Antibody Fv design against a LytR/AlgR family response regulator

The target is a LytR/AlgR family response regulator transcription factor from Bacteroidales, possibly just one domain of it. Its binding site spans helices, strands and loops, and mixes basic side chains with acidic, polar and hydrophobic ones.

Target sequence: KEEREEENVPAETGVSSPEEEAILDRISVKDGSRIHLIHLEELLYIQASGDYVALFTTDGQYIKDQTMKYFESHLPVNLFIRIHRSCIVNSEQIMRVELFGKESYQVRLKTGVCLRASLTGYKLLKERLSL

Starting Fv: VH: EVQLVESGGGLIQPGGSLRLSCVVSGFTLSSYEMSWIRQAPGKGLEWVSVIDFYGKTYYADSVKGRFTISRDSSQNTLYLQMNSLRAEDTAVYYCAREDDEIDAWGQGTLVTVSS VL: DIQMTQSPSPLSASVGDRVTITCQASQDVSSYLNWYQQKPGKAPKLLIHDATSLDAGVPSRFSGSGSGTDFTFTISSLQPEDIATYYCQQSDGYPLTFGGGTKVEIK

Predicted starting complex, target first:
Amino acid sequence: KEEREEENVPAETGVSSPEEEAILDRISVKDGSRIHLIHLEELLYIQASGDYVALFTTDGQYIKDQTMKYFESHLPVNLFIRIHRSCIVNSEQIMRVELFGKESYQVRLKTGVCLRASLTGYKLLKERLSL
Amino acid sequence: EVQLVESGGGLIQPGGSLRLSCVVSGFTLSSYEMSWIRQAPGKGLEWVSVIDFYGKTYYADSVKGRFTISRDSSQNTLYLQMNSLRAEDTAVYYCAREDDEIDAWGQGTLVTVSS
Amino acid sequence: DIQMTQSPSPLSASVGDRVTITCQASQDVSSYLNWYQQKPGKAPKLLIHDATSLDAGVPSRFSGSGSGTDFTFTISSLQPEDIATYYCQQSDGYPLTFGGGTKVEIK
């Protein structure tokens, strides 16, 4: 939704269009009977999972009924980079970008997790990180 | 040179099973997403399935539960196991290499499902 | 599922004509849209990726434009070898979906 006195979220909130272009500073997820708030510094990466996305955080994994497109549009563009149609990574969590085999690239996170980048995603990553 | 060579097509009765193979060369199979795309005679292109870098698989609704995509990186081979075949599965099946777009296609193998 | 609606289909034009094919997605796919050419009896071939980027070796008479839901593919001056069926395809999310195709013929 989206009231003024709140931030611009949930139901998190839309102004001037469905899913206004307001940039999120936190993500709400349903966790059983509770609503959990994920702050962006906790969010390591997002992966597509069928009709929903999995949000990987320092505290664990959460599921949200949303699209990669939604998050690409509503997360800070230089902080979160869509490195593959099915993956958005938090650039502050990247330890390094490295070759995988001879012809592809992967992103290694500070946690040790490795995420593959498409060629287009790698180009975007290089542009955004000034590599 | 990138090559994708499909095999395993043929004539089969409804309810039957076939396994398609796609042997690749000129690139590392696990470095790309790999998919199957089909085209019924005289019809348009329909995406069937993909296996991503991580080994996750996705399927078109029309084949979900009946088809299984898999790969064997040591043999540079992509597979499509097709079970419970129906007449509407009749098509040329293309093996395809992806990197957010399909940049290489095989020449296809024909599967005909008919009594 | 993201539906891709392609028009016209079919299309007849003379050599030298400017040909325009449109593709409309049922929801915003950003620039995740590709165009393929398929000549009779052949496998498809990638022409344009990311809505506007020509694949290597593709003649400059081909171009793409658009973002979001509305996309256009243009052949600036139709040549005899351009007789083919052209498909758009969104790559923003699974299932990946193709337009119905536009068969381009020389009249």

Binder residues carry HC (heavy chain) or LC (light chain), and unprefixed residues belong to the target. Numbering is sequential along each chain. All structures and binding changes here are computational predictions, not experimental observations.

In the starting model, acidic HC E33, HC E98 and HC D100 surround target R85. HC F53 and HC Y54 lie against R116, while the light chain reaches K69, E72 and R82. Each design is built on and compared with the baseline, meaning the best design so far.

1. The bottom line on HC D99T, LC S30E, LC Y32E and LC S91W is much poorer predicted binding. In the baseline, HC D99 hydrogen bonds to the L119 backbone, LC S30 to K69, LC Y32 to E72, and the LC S91 backbone to R85. The variant cannot be placed reliably. Glutamate beside E72 or bulky tryptophan beside R85 may be unfavorable, but no single change can be blamed. The starting Fv stays the baseline.

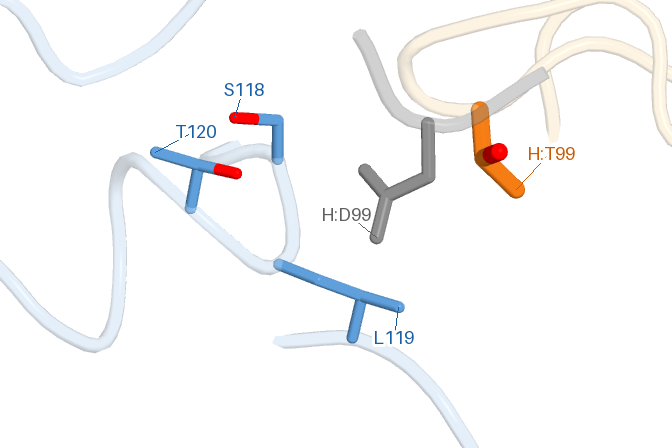
HC D99T, with the old side chain in gray, the new one in orange, and target S118, L119 and T120 in blue. The close-ups each come from a single predicted structure, whose polar contacts are dashed; only those that persist from model to model count as bonds in the text.

2. Think of LC D92F as a large downgrade to predicted binding. This CDR-L3 aspartate sits near the like-charged E72, but forms a salt bridge and a backbone hydrogen bond with R82. Phenylalanine yields no dependable pose. Losing the salt bridge and adding a ring among charged residues plausibly outweighs any relief from repulsion. The change is dropped.

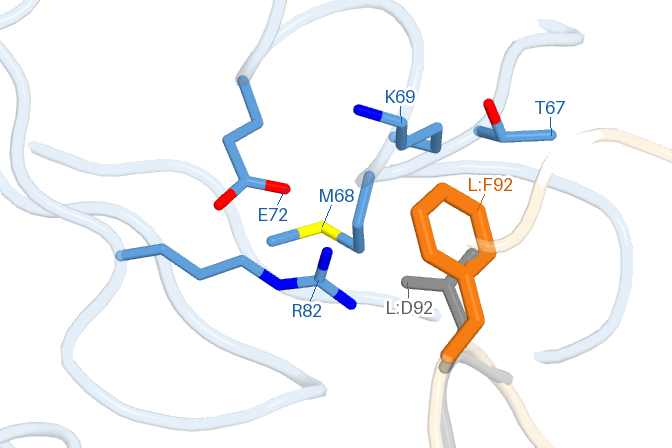
LC D92F, overlaid on the earlier pose, with target K69, E72 and R82.

3. The model's guess is that HC D99Y strengthens binding. The CDR-H3 aspartate rests against S118 and L119 and bonds to the L119 backbone. Tyrosine instead lies across H84, R116, A117 and S118 and bonds to the R116 backbone, suggesting that its ring covers this surface better. The Fv shifts: HC Y32 meets R116, HC D100 meets H84, HC F53 leaves R116, and HC Y54 trades its hydrogen bond to the R116 backbone for one to Q47. This design becomes the baseline.

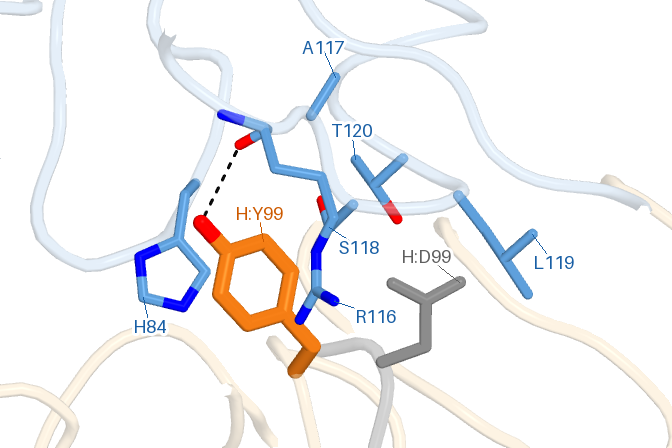
HC D99Y with target H84 and the stretch from R116 to T120.

4. Per the model, combining HC E33D, HC D52N, HC E98V and HC Y99D probably impairs recognition of the target severely. In the baseline, HC E33 and HC E98 both form salt bridges with R85, while HC D52 has no stable contact. Shortening one acid and removing the other may undo the pairing with R85, and the HC Y99 ring goes too. With no trustworthy pose, these effects cannot be separated. None of the changes is kept.

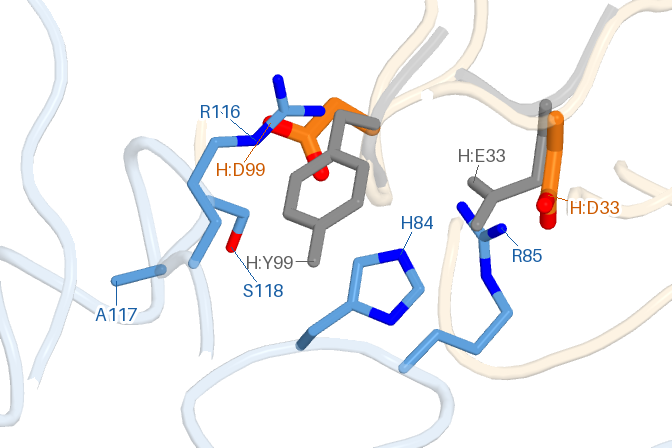
HC Y99D and HC E33D, overlaid on the earlier pose, with target H84, R85 and R116.

5. Introducing HC Y54D, HC Y99D, HC E101A and LC S91G sharply decreases predicted affinity. The set removes the tyrosines that contact Q47 and the surface around R116, along with a glutamate that hydrogen bonds to L119 and T120. LC S91 bonds to R85 through its backbone, which glycine could in principle still do. The model settles on no clear arrangement, so the loss of several side-chain contacts is only a likely cause. The baseline stands.

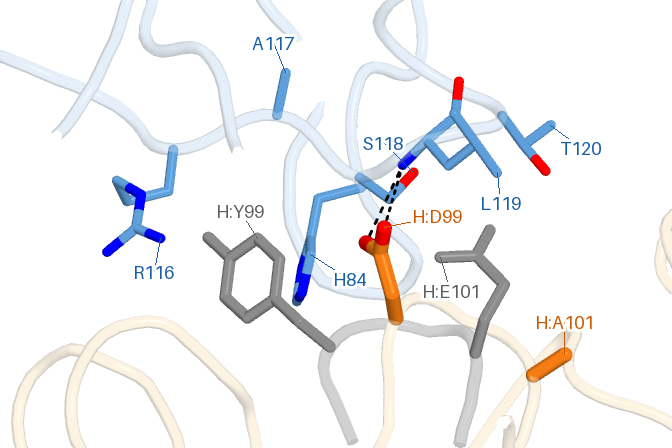
HC Y99D and HC E101A with target H84, R116, L119 and T120.

6. The HC S30I variant's predicted affinity probably stays about level with the baseline. Neither serine nor isoleucine at this CDR-H1 position makes lasting contact with the target, so the added hydrophobic bulk seems to have nothing to rest on in this pose. The baseline keeps serine.

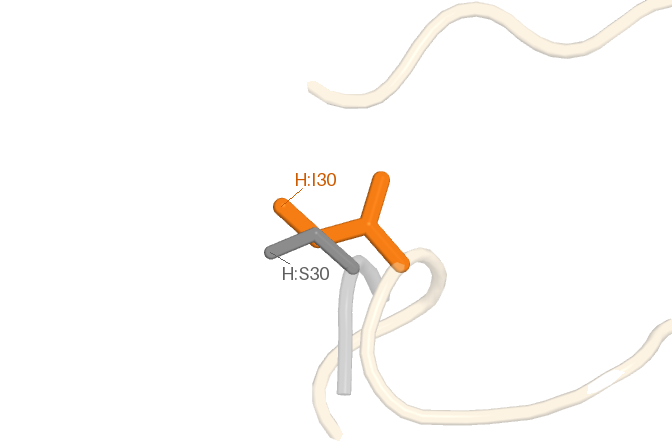
HC S30I, with no target residue near enough to draw.

7. For HC E101G, the bottom line is poorer predicted binding. The CDR-H3 glutamate leans on L119 and hydrogen bonds to the T120 side chain and the backbones of both residues. A carboxylate suits such hydroxyl and amide donors, whereas glycine makes no persistent contact. The Fv also moves, bringing HC F53 and HC Y54 back to R116 while HC Y32 leaves it and HC Y99 leaves H84. The new contacts apparently do not compensate, and the glutamate stays.

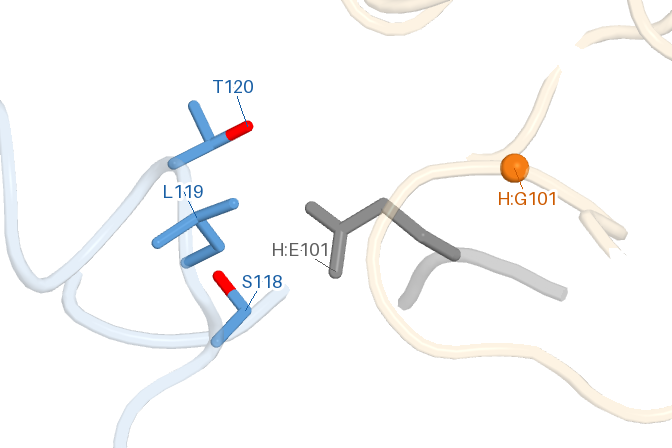
HC E101G with target S118, L119 and T120.

8. Think of HC Y32R as a downgrade to modelled binding. The CDR-H1 tyrosine lies against R116, and an aromatic ring is a good partner for arginine's flat, charged group. The replacement puts a positive charge next to R116 instead, probably exchanging favorable packing for repulsion. The tyrosine is retained.

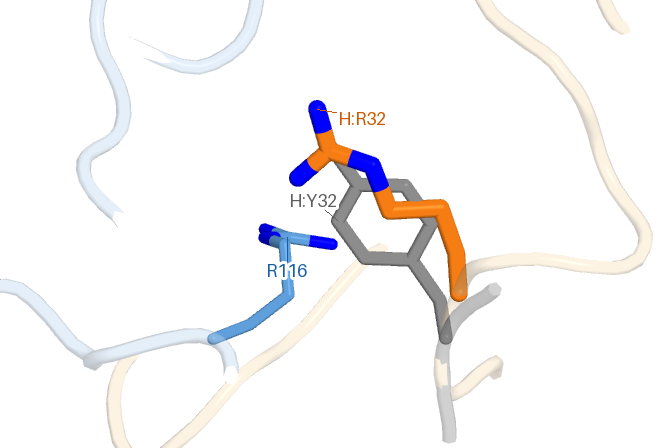
HC Y32R with target R116.

9. The expectation from the model is that HC Y54R greatly weakens binding. In the baseline, this CDR-H2 tyrosine both touches and hydrogen bonds to Q47. Arginine leaves the complex without a reliable pose. It can also donate hydrogen bonds, so the cost may lie in losing the ring or in bringing positive charge to an arginine-rich site. The change is discarded.

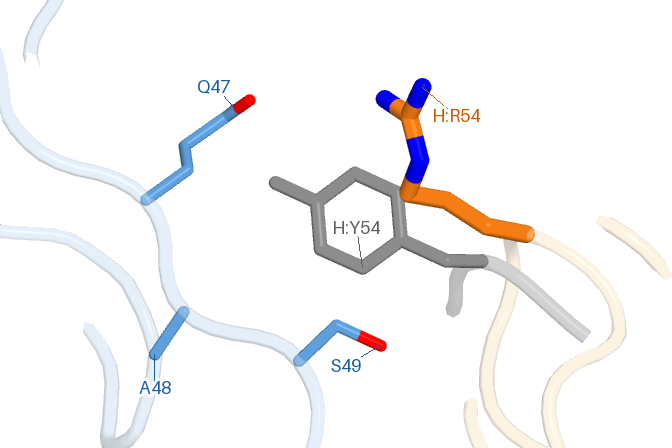
HC Y54R, overlaid on the earlier pose, with target Q47, A48 and S49.

10. Per the model, HC D100E probably impairs recognition of the target. The CDR-H3 aspartate nestles among H84, R85 and S118, forming a salt bridge with R85 and bonding to its backbone. Glutamate keeps the S118 contacts and the bond from its own backbone to R85, but loses the rest. As the pose adjusts, HC Y99 moves from H84 toward S104. The charge is unchanged, so the longer side chain presumably fits less well. The baseline is unaltered.

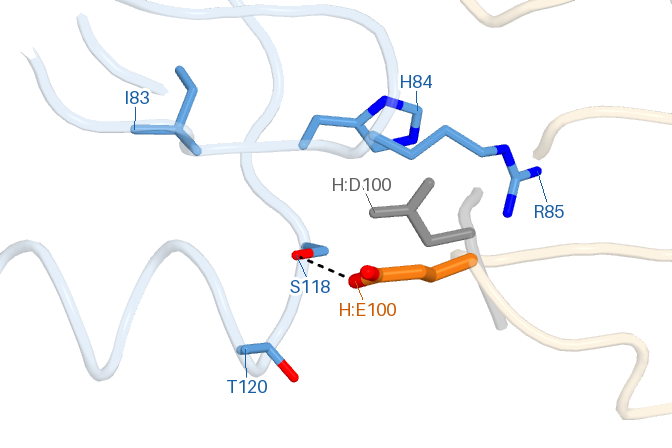
HC D100E with target H84, R85 and S118.

11. Introducing LC D92N greatly decreases computed affinity. In the current baseline, the aspartate forms salt bridges with both K69 and R82. Asparagine is nearly the same size but neutral, and gives no well-defined complex. Together with the phenylalanine result, this suggests that the position needs negative charge. The change is not kept.

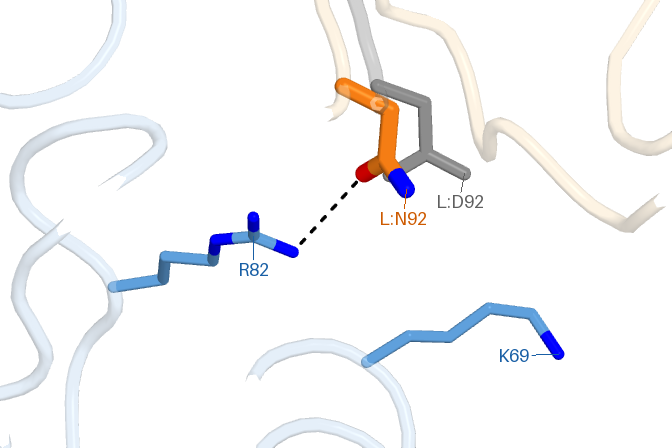
LC D92N with target K69 and R82.

12. With HC S30I, HC D100G, LC D92E and LC G93S, predicted affinity probably rises above the baseline. In a shifted pose, HC I30 reaches target F100, a natural hydrophobic partner, and its backbone bonds to R116. HC G100 gives up the aspartate's side-chain contacts but retains its backbone bond to R85. LC E92 keeps the R82 salt bridge, loses the one to K69 and sits near E72. LC S93 has no stable contact, where glycine only grazes R85. HC F53 and HC Y54 return to R116, while HC Y32 leaves it and HC Y99 leaves H84. Glycine may let the Fv settle differently, which could explain why HC I30 finds a partner here and not in design 6, but no change can be credited alone. All four enter the baseline.

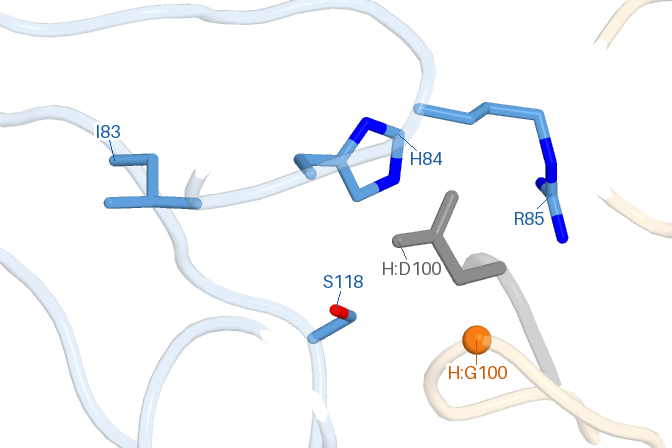
HC D100G with target I83, H84, R85 and S118.

13. The bottom line on HC S31R is far poorer predicted binding. This CDR-H1 serine hydrogen bonds to R116 through its backbone, a contact that does not itself explain a side-chain preference. The variant has no dependable pose, though crowding and charge repulsion near R116 are plausible causes. Serine stays.

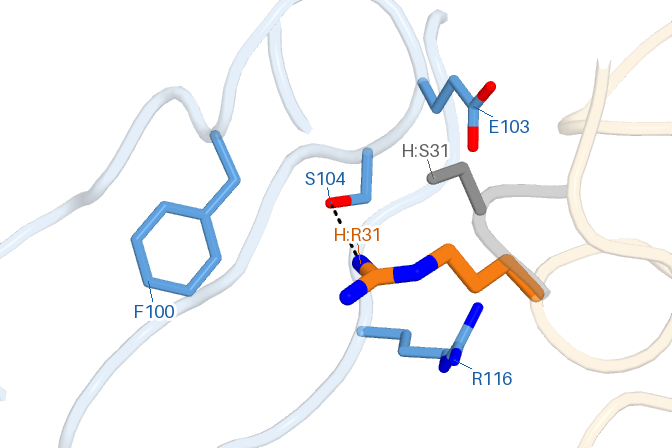
HC S31R with target F100, E103, S104 and R116.

14. Think of HC S31T, HC F53R, HC Y54F and LC D50K together as a major downgrade to expected binding. In the baseline, HC S31 and HC Y54 hydrogen bond with R116, HC F53 lies against H84 and R116, and LC D50 in CDR-L2 bonds to T120. The variant's placement is uncertain. Arginine beside R116 is a reasonable suspect, but the lost tyrosine hydroxyl, the charge reversal near T120 or the branched threonine could also contribute. The set is dropped.

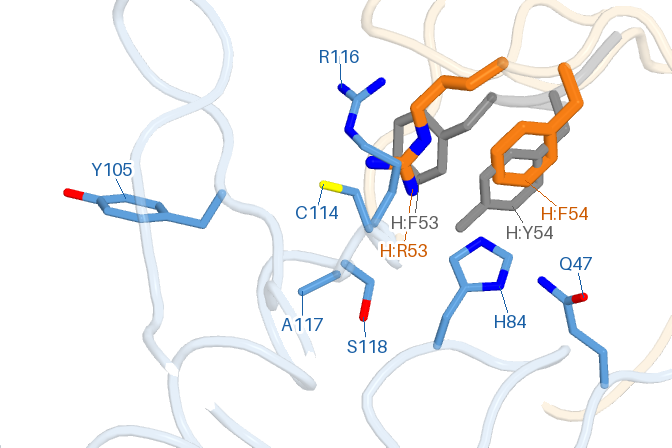
HC Y54F and HC F53R, overlaid on the earlier pose, with target Q47, H84 and R116.

15. The model's guess is that HC S31R, HC Y54P, HC E98D and HC Y99K together weaken binding greatly. No reliable pose emerges, as with HC S31R alone, so the other changes are hard to judge. Proline removes the ring facing R116, and aspartate shortens an acid paired with R85. Lysine replaces a tyrosine that now rests on S104, S118 and L119 and bonds to the Y105 backbone. The baseline holds.

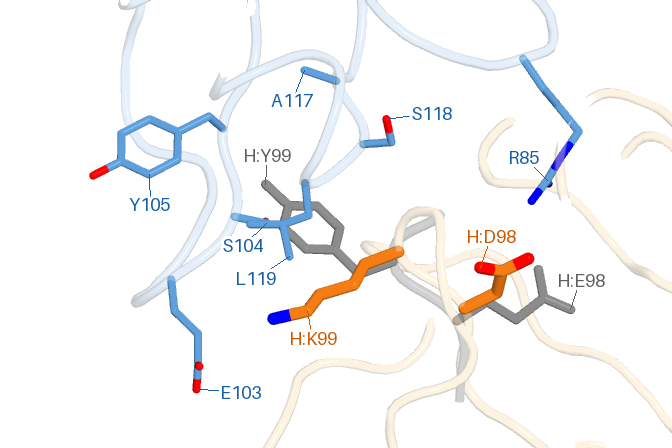
HC Y99K and HC E98D, overlaid on the earlier pose, with target R85, S104, Y105 and L119.

The best overall is design 12, which carries HC S30I, HC D99Y, HC D100G, LC D92E and LC G93S. It is predicted to bind far better than the starting Fv, with moderate confidence in the modelled interface.

Final Fv: VH: EVQLVESGGGLIQPGGSLRLSCVVSGFTLISYEMSWIRQAPGKGLEWVSVIDFYGKTYYADSVKGRFTISRDSSQNTLYLQMNSLRAEDTAVYYCAREYGEIDAWGQGTLVTVSS VL: DIQMTQSPSPLSASVGDRVTITCQASQDVSSYLNWYQQKPGKAPKLLIHDATSLDAGVPSRFSGSGSGTDFTFTISSLQPEDIATYYCQQSESYPLTFGGGTKVEIK

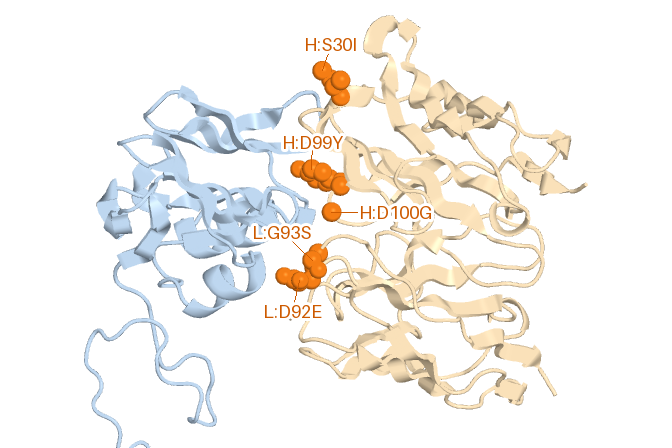
The whole final complex, with the target in pale blue, the binder in pale orange, and side chains that differ from the start as orange spheres.

The predictions favor a binder that meets this target with acids and aromatic rings. Single changes support tyrosine at HC 99 beside S118, tyrosine over arginine at HC 32 and HC 54, glutamate at HC 101 beside L119, and an acid at LC 92 for R82. The modelled interface also rests on HC E33 and HC E98 pairing with R85, and on HC F53 against H84 and R116, although none is tested alone. Hydrophobic HC I30 facing target F100 and a small glycine at HC 100 are favored only as part of a combination. The predictions argue against neutralizing LC 92, lengthening the acid at HC 100, removing the HC 101 side chain, and placing arginine in the heavy-chain loops around R116.